Nanobody designs against a Burkholderiales protein

A tryptophan in a loop marked our site, with a helix and a set of strands nearby, and several aspartates lending negative charge. The target was the regulator of ribonuclease activity B domain-containing protein from Burkholderiales, possibly just one domain of it. All the structures and binding effects you will meet were computed, and none was tested at the bench.

The target sequence was: MTVQAQSPVPREQLEQMFANITKQTKWDMSRPMLWGYFFTNKSRPPLEAAAKELSAQGYKVVNIYLSDKDKPNAPDLWWLHVERVEAHSVESLHSRNTELAAFAKRSRLGAYDGMDVGPVAAVNK

The starting nanobody, numbered sequentially like the target, was: QVQLQESGGGLVQAGGSLRLTCALSERTSSIRVMGWFRQPPGKEREFVASLRWKGRVTHYTDSVKGRFTISRDNAENTLYLQMNSLKTEDTAVYYCAAEKDFYSSLLANADYWGQGTQVTVSS

This is the structural model for those sequences.
Amino acid sequence: MTVQAQSPVPREQLEQMFANITKQTKWDMSRPMLWGYFFTNKSRPPLEAAAKELSAQGYKVVNIYLSDKDKPNAPDLWWLHVERVEAHSVESLHSRNTELAAFAKRSRLGAYDGMDVGPVAAVNK
Amino acid sequence: QVQLQESGGGLVQAGGSLRLTCALSERTSSIRVMGWFRQPPGKEREFVASLRWKGRVTHYTDSVKGRFTISRDNAENTLYLQMNSLKTEDTAVYYCAAEKDFYSSLLANADYWGQGTQVTVSS
């Protein structure tokens, strides 16, 4: 039986994240926010292919870049950063994380690394 | 195990500047987000700023935007908070925090905390 790809963030941690954001900021999480989504791979070309697919689905590609190394001899790790302005609930974010984890698996990327959130920036694109 | 140590606090006049430093005891690939919280006298600890460790994406609480800048130095394994245009309301103990293995940029579930450094802004 094939198991669906799992979100890297448990639902309970998303519940805690939303509660803490509400307590610690004045952001209105019910409104569109700037959501970032991150993927990793040991090489760049699969991330370039994934970026094209995500762009066709309405994500804005922010960057593909080499990670800073924690140690001088650490292996290369590449990042893909995409973003979308949208509203999320805990439920919709959990579903999105699950979808993006499945996408990373189908695309044979190293990982879907999760998401972040911030207020919508004035600059478009 | 990651250890965090803050320094750079002190007494400063309103309108002045301070730079806080948080030293990590070791490099680790498991750290996802680092940042700063503060606890004003008699209040709960509150979020100030965060930095996604590998991606350099930053977030700030509204009251410090444009005045505070979070940054890091890869070579020195160090997190900074540059605080400009300080106000008496910025008086607090400032804590460095780090979150591992969790994919959030707001330190909502931070795993490691420093001991804190006092910042006092006098009028």

Each design carried replacements in the binder and was compared with the template, meaning the best design so far.

We began in CDR1 with R32->W, which was predicted to engage the target less strongly than the template. The arginine had formed a salt bridge with D113 on a target strand. With a bulky, neutral ring there, the binder could not be placed reliably.

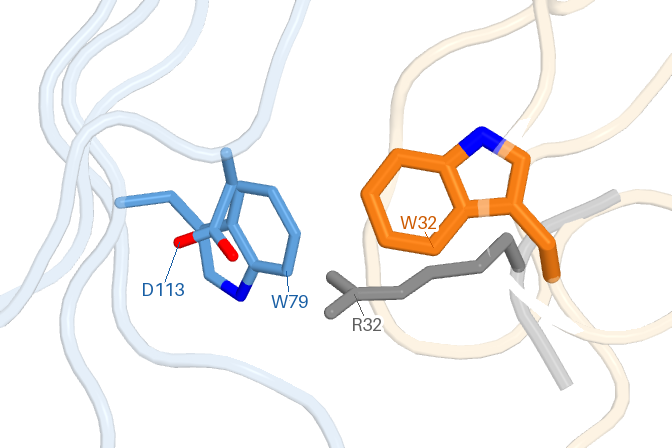
R32->W is shown with the old side chain in gray, the new one in orange, and target W79 and D113 in blue. Each close-up shows one of several predicted models, with close polar atoms joined by dashes; some don't hold up in repeat predictions, and the text doesn't count them.

The R32->M variant was expected to bind less tightly, and it too lacked a dependable pose. Methionine is long and flexible like arginine, so the two results together suggested that target D113 favored a charged partner.

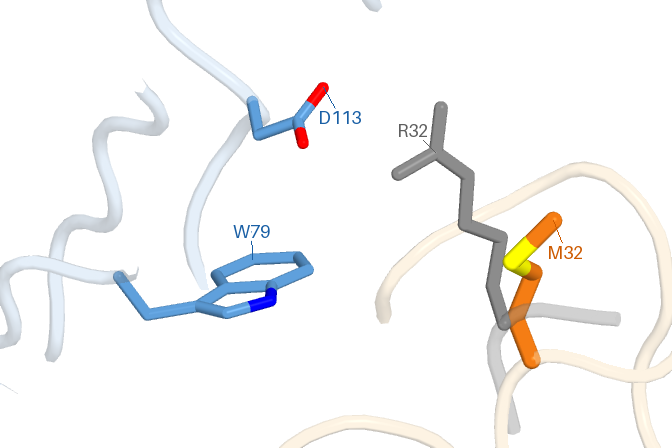
R32->M is shown beside target W79 and D113.

For R27->H, also in CDR1, the binding prediction was about unchanged. Histidine still rested against target D70 but lost the hydrogen bond to its backbone, and binder H59 slipped off target W27. Neither contact seemed essential.

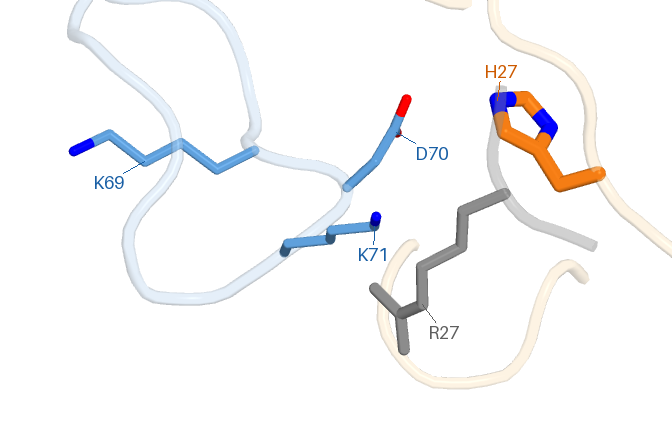
R27->H is shown near target K69, D70 and K71.

In CDR2 came H59->V, and the computed outcome was a decline. Histidine had lain against target W27 and V117 and hydrogen-bonded to the V117 backbone. Valine gave no convincing pose, perhaps for want of a polar ring.

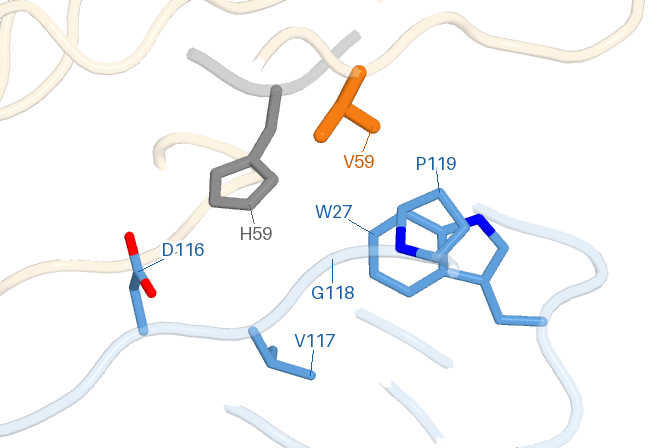
H59->V is shown with target W27, D116 and V117.

The R52->Q + K54->Y + H59->Y variant engaged the target less strongly in the model, with no trustworthy pose. These CDR2 replacements removed the salt-bridge partners of target D113 and D70 at positions 52 and 54, along with that histidine, so I could not blame any one alone.

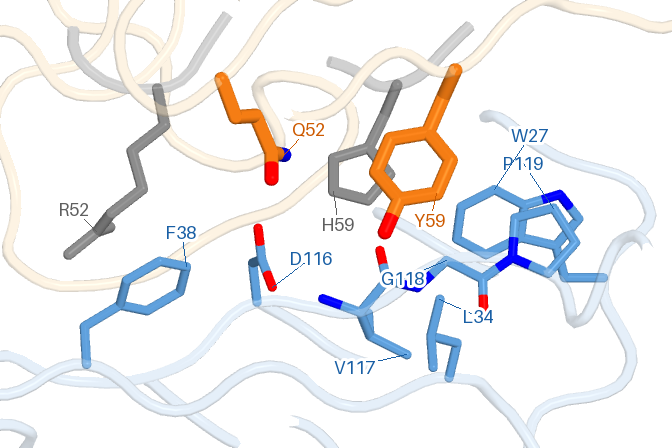
H59->Y and R52->Q are shown with target W27, F38, D116 and V117.

Y103->L, in CDR3, was expected to bind about as well as the template. Tyrosine had leaned on target V9, whereas leucine only grazed target D113 and M115. Packing elsewhere was both gained and lost, and may have evened out.

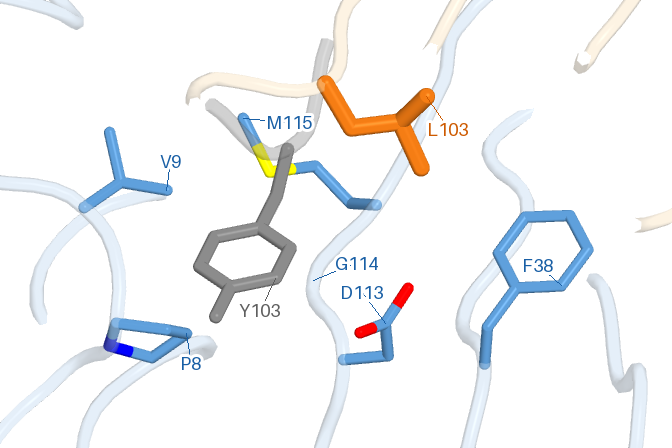
Y103->L is shown near target V9, D113 and M115.

For K54->T + S105->N + L106->I, predicted binding stayed about level. Threonine kept contact with target W79 but gave up the bonds to D68 and D70. In CDR3, asparagine stayed against target D116, and isoleucine held target I21 and W27 but not V117. Opposing effects could have been hidden here.

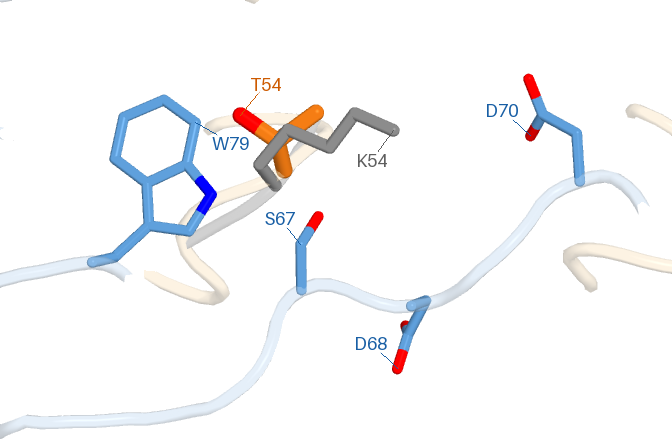
K54->T is shown with target D68, D70 and W79.

The binder then received R27->V + R52->S + G55->S, and computed binding declined. The arginines had reached target D70, F38 and D113, while the CDR2 glycine had merely brushed target Y65. No reliable pose emerged to show which change mattered.

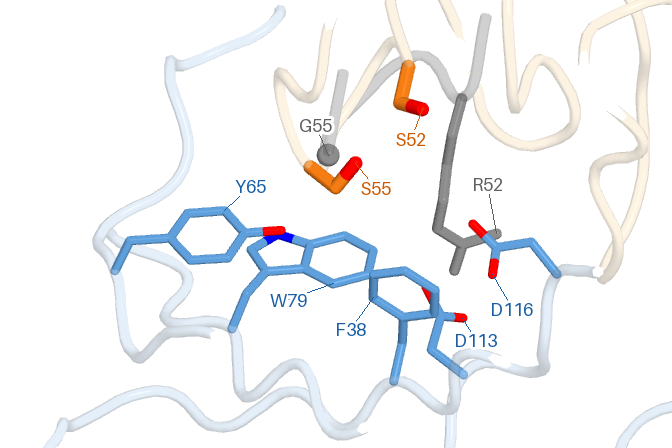
R52->S and G55->S are shown with target F38, Y65 and D113.

The R52->T + S104->P + N109->M variant was predicted to engage less strongly. It removed the arginine facing target D113 and altered CDR3 residues near target M17 and Q16. The binder's placement became uncertain, leaving the cause open.

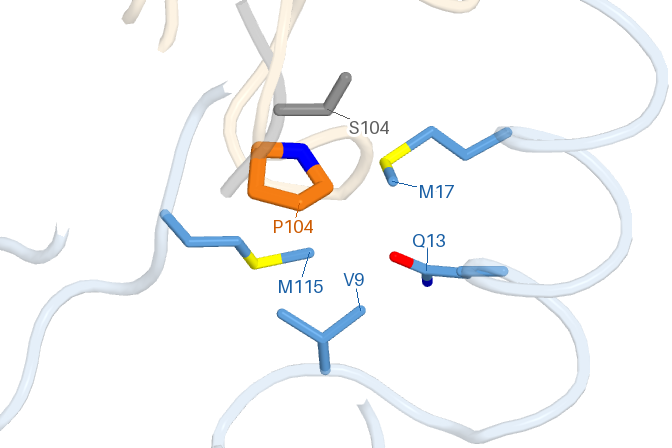
S104->P is shown near target Q13, M17 and M115.

R52->H + R56->Y + Y103->P was expected to bind more tightly, and it took over from the starting nanobody as the template. Histidine stayed on target F38 and exchanged the D113 salt bridge for a hydrogen bond to D116. Tyrosine traded a salt bridge with target D68 for packing against the strand residues N63 and Y65. Proline kept target V9 and added Q13 and M115. Closer-fitting rings may have outweighed the lost charges, though no replacement was tested alone.

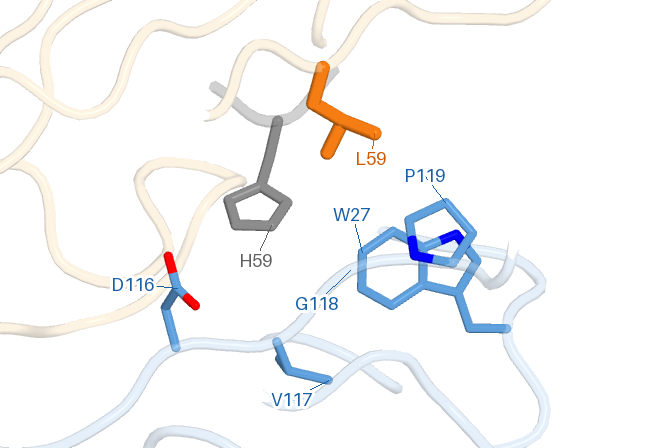
H59->L, a separate replacement described next, is shown with target W27, V117 and P119.

That H59->L design had actually come just before the triple replacement, on the starting nanobody, and its predicted binding was weaker, so it was not carried forward. Leucine only skimmed target W27 and P119 and lost the hydrogen bond to the V117 backbone. As with valine, a purely hydrophobic side chain seemed a poor substitute. The new template therefore kept H59 alongside H52, Y56 and P103.

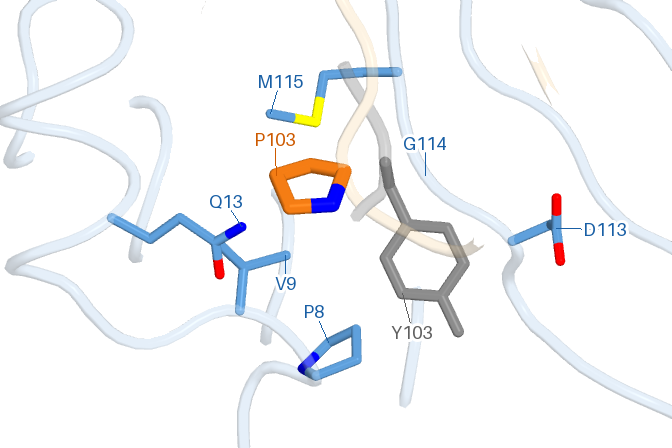
Y103->P is shown with target V9, Q13 and M115.

On that template came L106->I, and the computed outcome was an improvement, which was kept. Leucine by then touched only target W27, while isoleucine also reached I21 on the helix. Its earlier branching probably suited this hydrophobic patch.

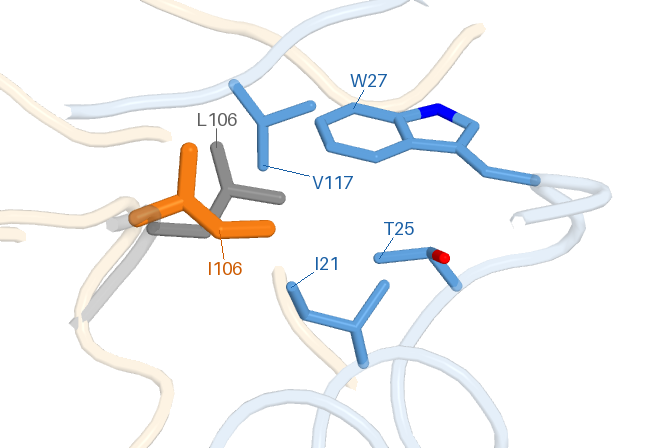
L106->I is shown with target I21, T25 and W27.

The T28->S + K54->G + N109->S variant was predicted to engage far less strongly. Binder S28 gained a backbone hydrogen bond to target D70, but glycine lost the links to target D68 and D70. Binder S109 barely reached target N20, where asparagine had bonded to Q13 and N20 and lain against Q16 and M17. Binder H52 also lost its bond to target D116. Shortening side chains in separate patches was probably costly.

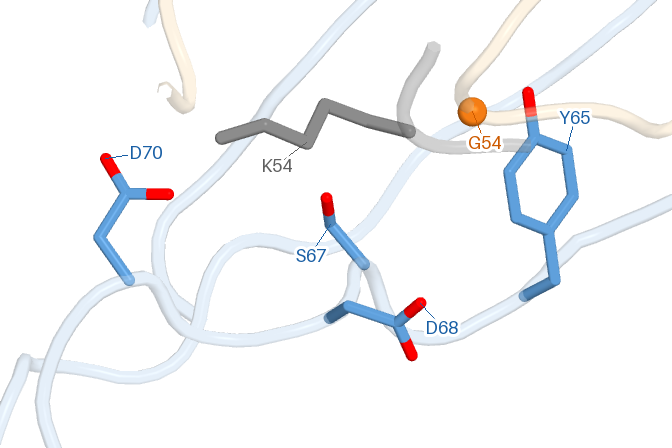
K54->G is shown near target Y65, D68 and D70.

For K54->R, the binding prediction improved, and arginine joined the template. It kept the salt bridge to target D70, while the backbone bond to target D68 disappeared. Its broader charged group may have suited this acidic loop, but the contacts did not explain the gain.

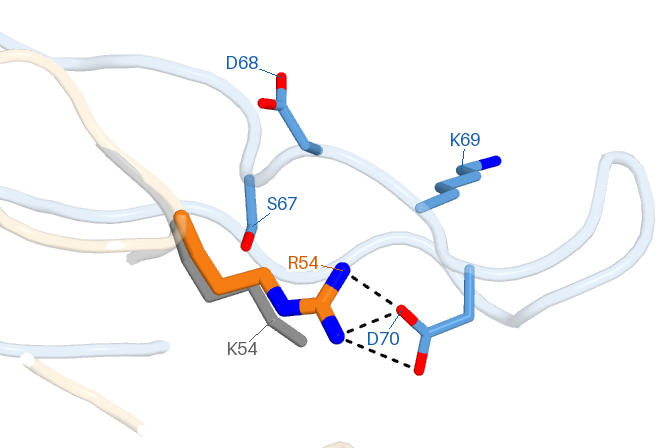
K54->R is shown beside target D68, K69 and D70.

Next was A108->G in CDR3, and computed binding fell steeply. Alanine had rested on target M17, with its backbone bonded to target N20. Glycine lost both contacts, and the whole binder shifted. That small methyl group plausibly supplied packing and steadied the loop.

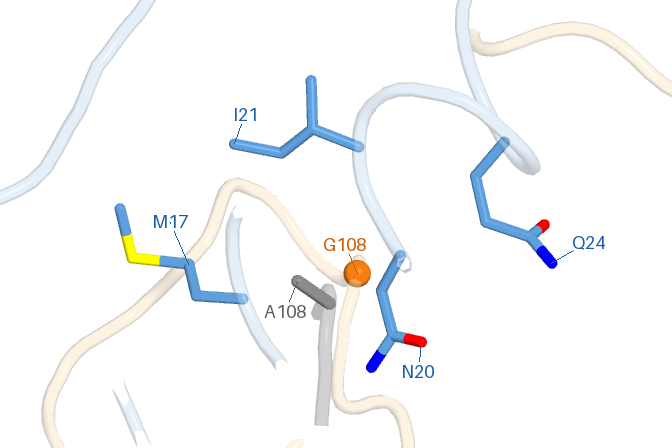
A108->G is shown with target M17, N20 and Q24.

The Y56->W variant engaged the target less strongly in the model. Tyrosine had covered target N63 and Y65 and, in this template, hydrogen-bonded to target H81. Tryptophan retained only Y65, suggesting that the hydroxyl and ring shape mattered more than size.

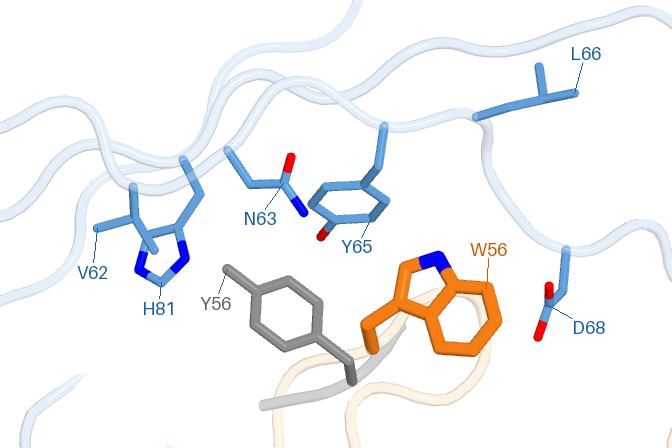
Y56->W is shown with target N63, Y65 and H81.

V57->H + I106->A + N109->Y was expected to bind far less tightly. Binder H57 left target F38 for H81 and D116, while binder H52 lost its own bond to D116. Alanine fell short of target I21 and W27, and tyrosine gave up the hydrogen bond to target N20. Any of these could have contributed.

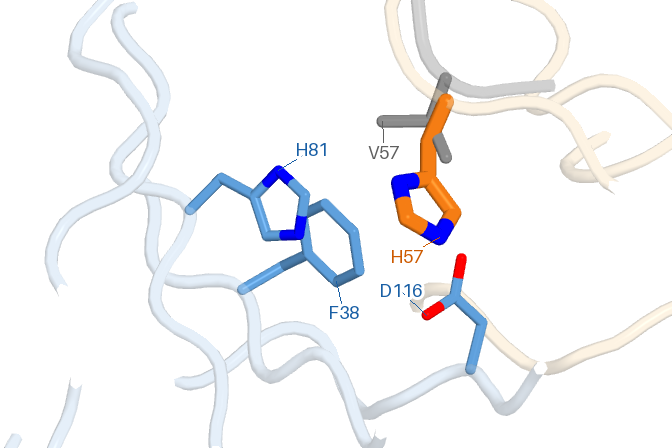
V57->H is shown with target F38, H81 and D116.

For S104->I, the binding prediction was about unchanged, and the template stayed. Serine had touched target M17, while isoleucine only brushed target M115 and D116, so the extra bulk apparently found little to hold.

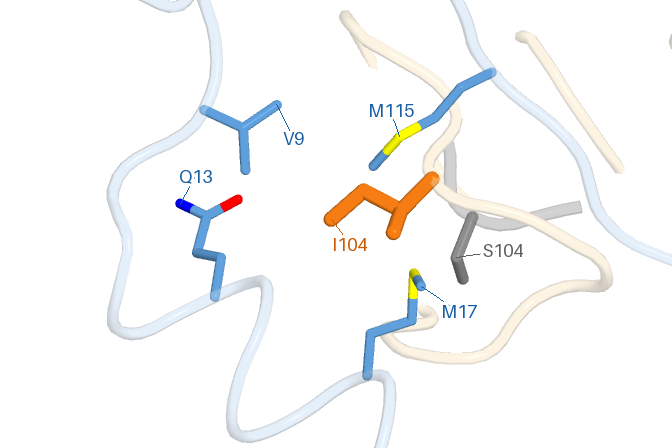
S104->I is shown near target M17 and M115.

The best design overall carried R52->H + K54->R + R56->Y + Y103->P + L106->I. It was predicted to bind far better than the start, with moderate confidence in its modeled interface.

Its sequence was: QVQLQESGGGLVQAGGSLRLTCALSERTSSIRVMGWFRQPPGKEREFVASLHWRGYVTHYTDSVKGRFTISRDNAENTLYLQMNSLKTEDTAVYYCAAEKDFPSSILANADYWGQGTQVTVSS

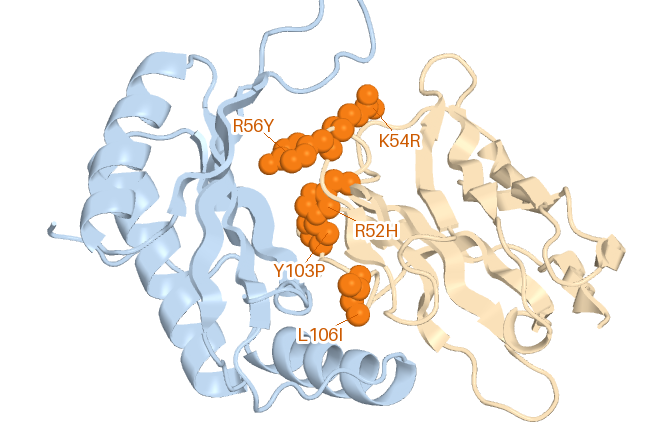
The final complex is shown with the target in pale blue, the binder in pale orange, and side chains that differ from the start as orange spheres.

So what did this target want? At its aspartates, the predictions favored arginine, with binder R32 facing target D113 and binder R54 facing target D70. Along the strands they favored rings able to hydrogen-bond: binder Y56 at target Y65 and H81, and binder H59 near target D116. Binder H52 and P103 belonged to the favored combination, though their separate contributions stayed unknown, and binder F102, never replaced, spread across target P8, V9 and Y112 through M115. Toward the helix, the predictions favored a branched hydrophobic I106 against target I21 and W27, and a small A108 against target M17. They argued against neutral residues at binder position 32, aliphatic ones at 59, tryptophan at 56, glycine at 108, and combinations that cut 54 or 106 down to glycine or alanine while also replacing N109.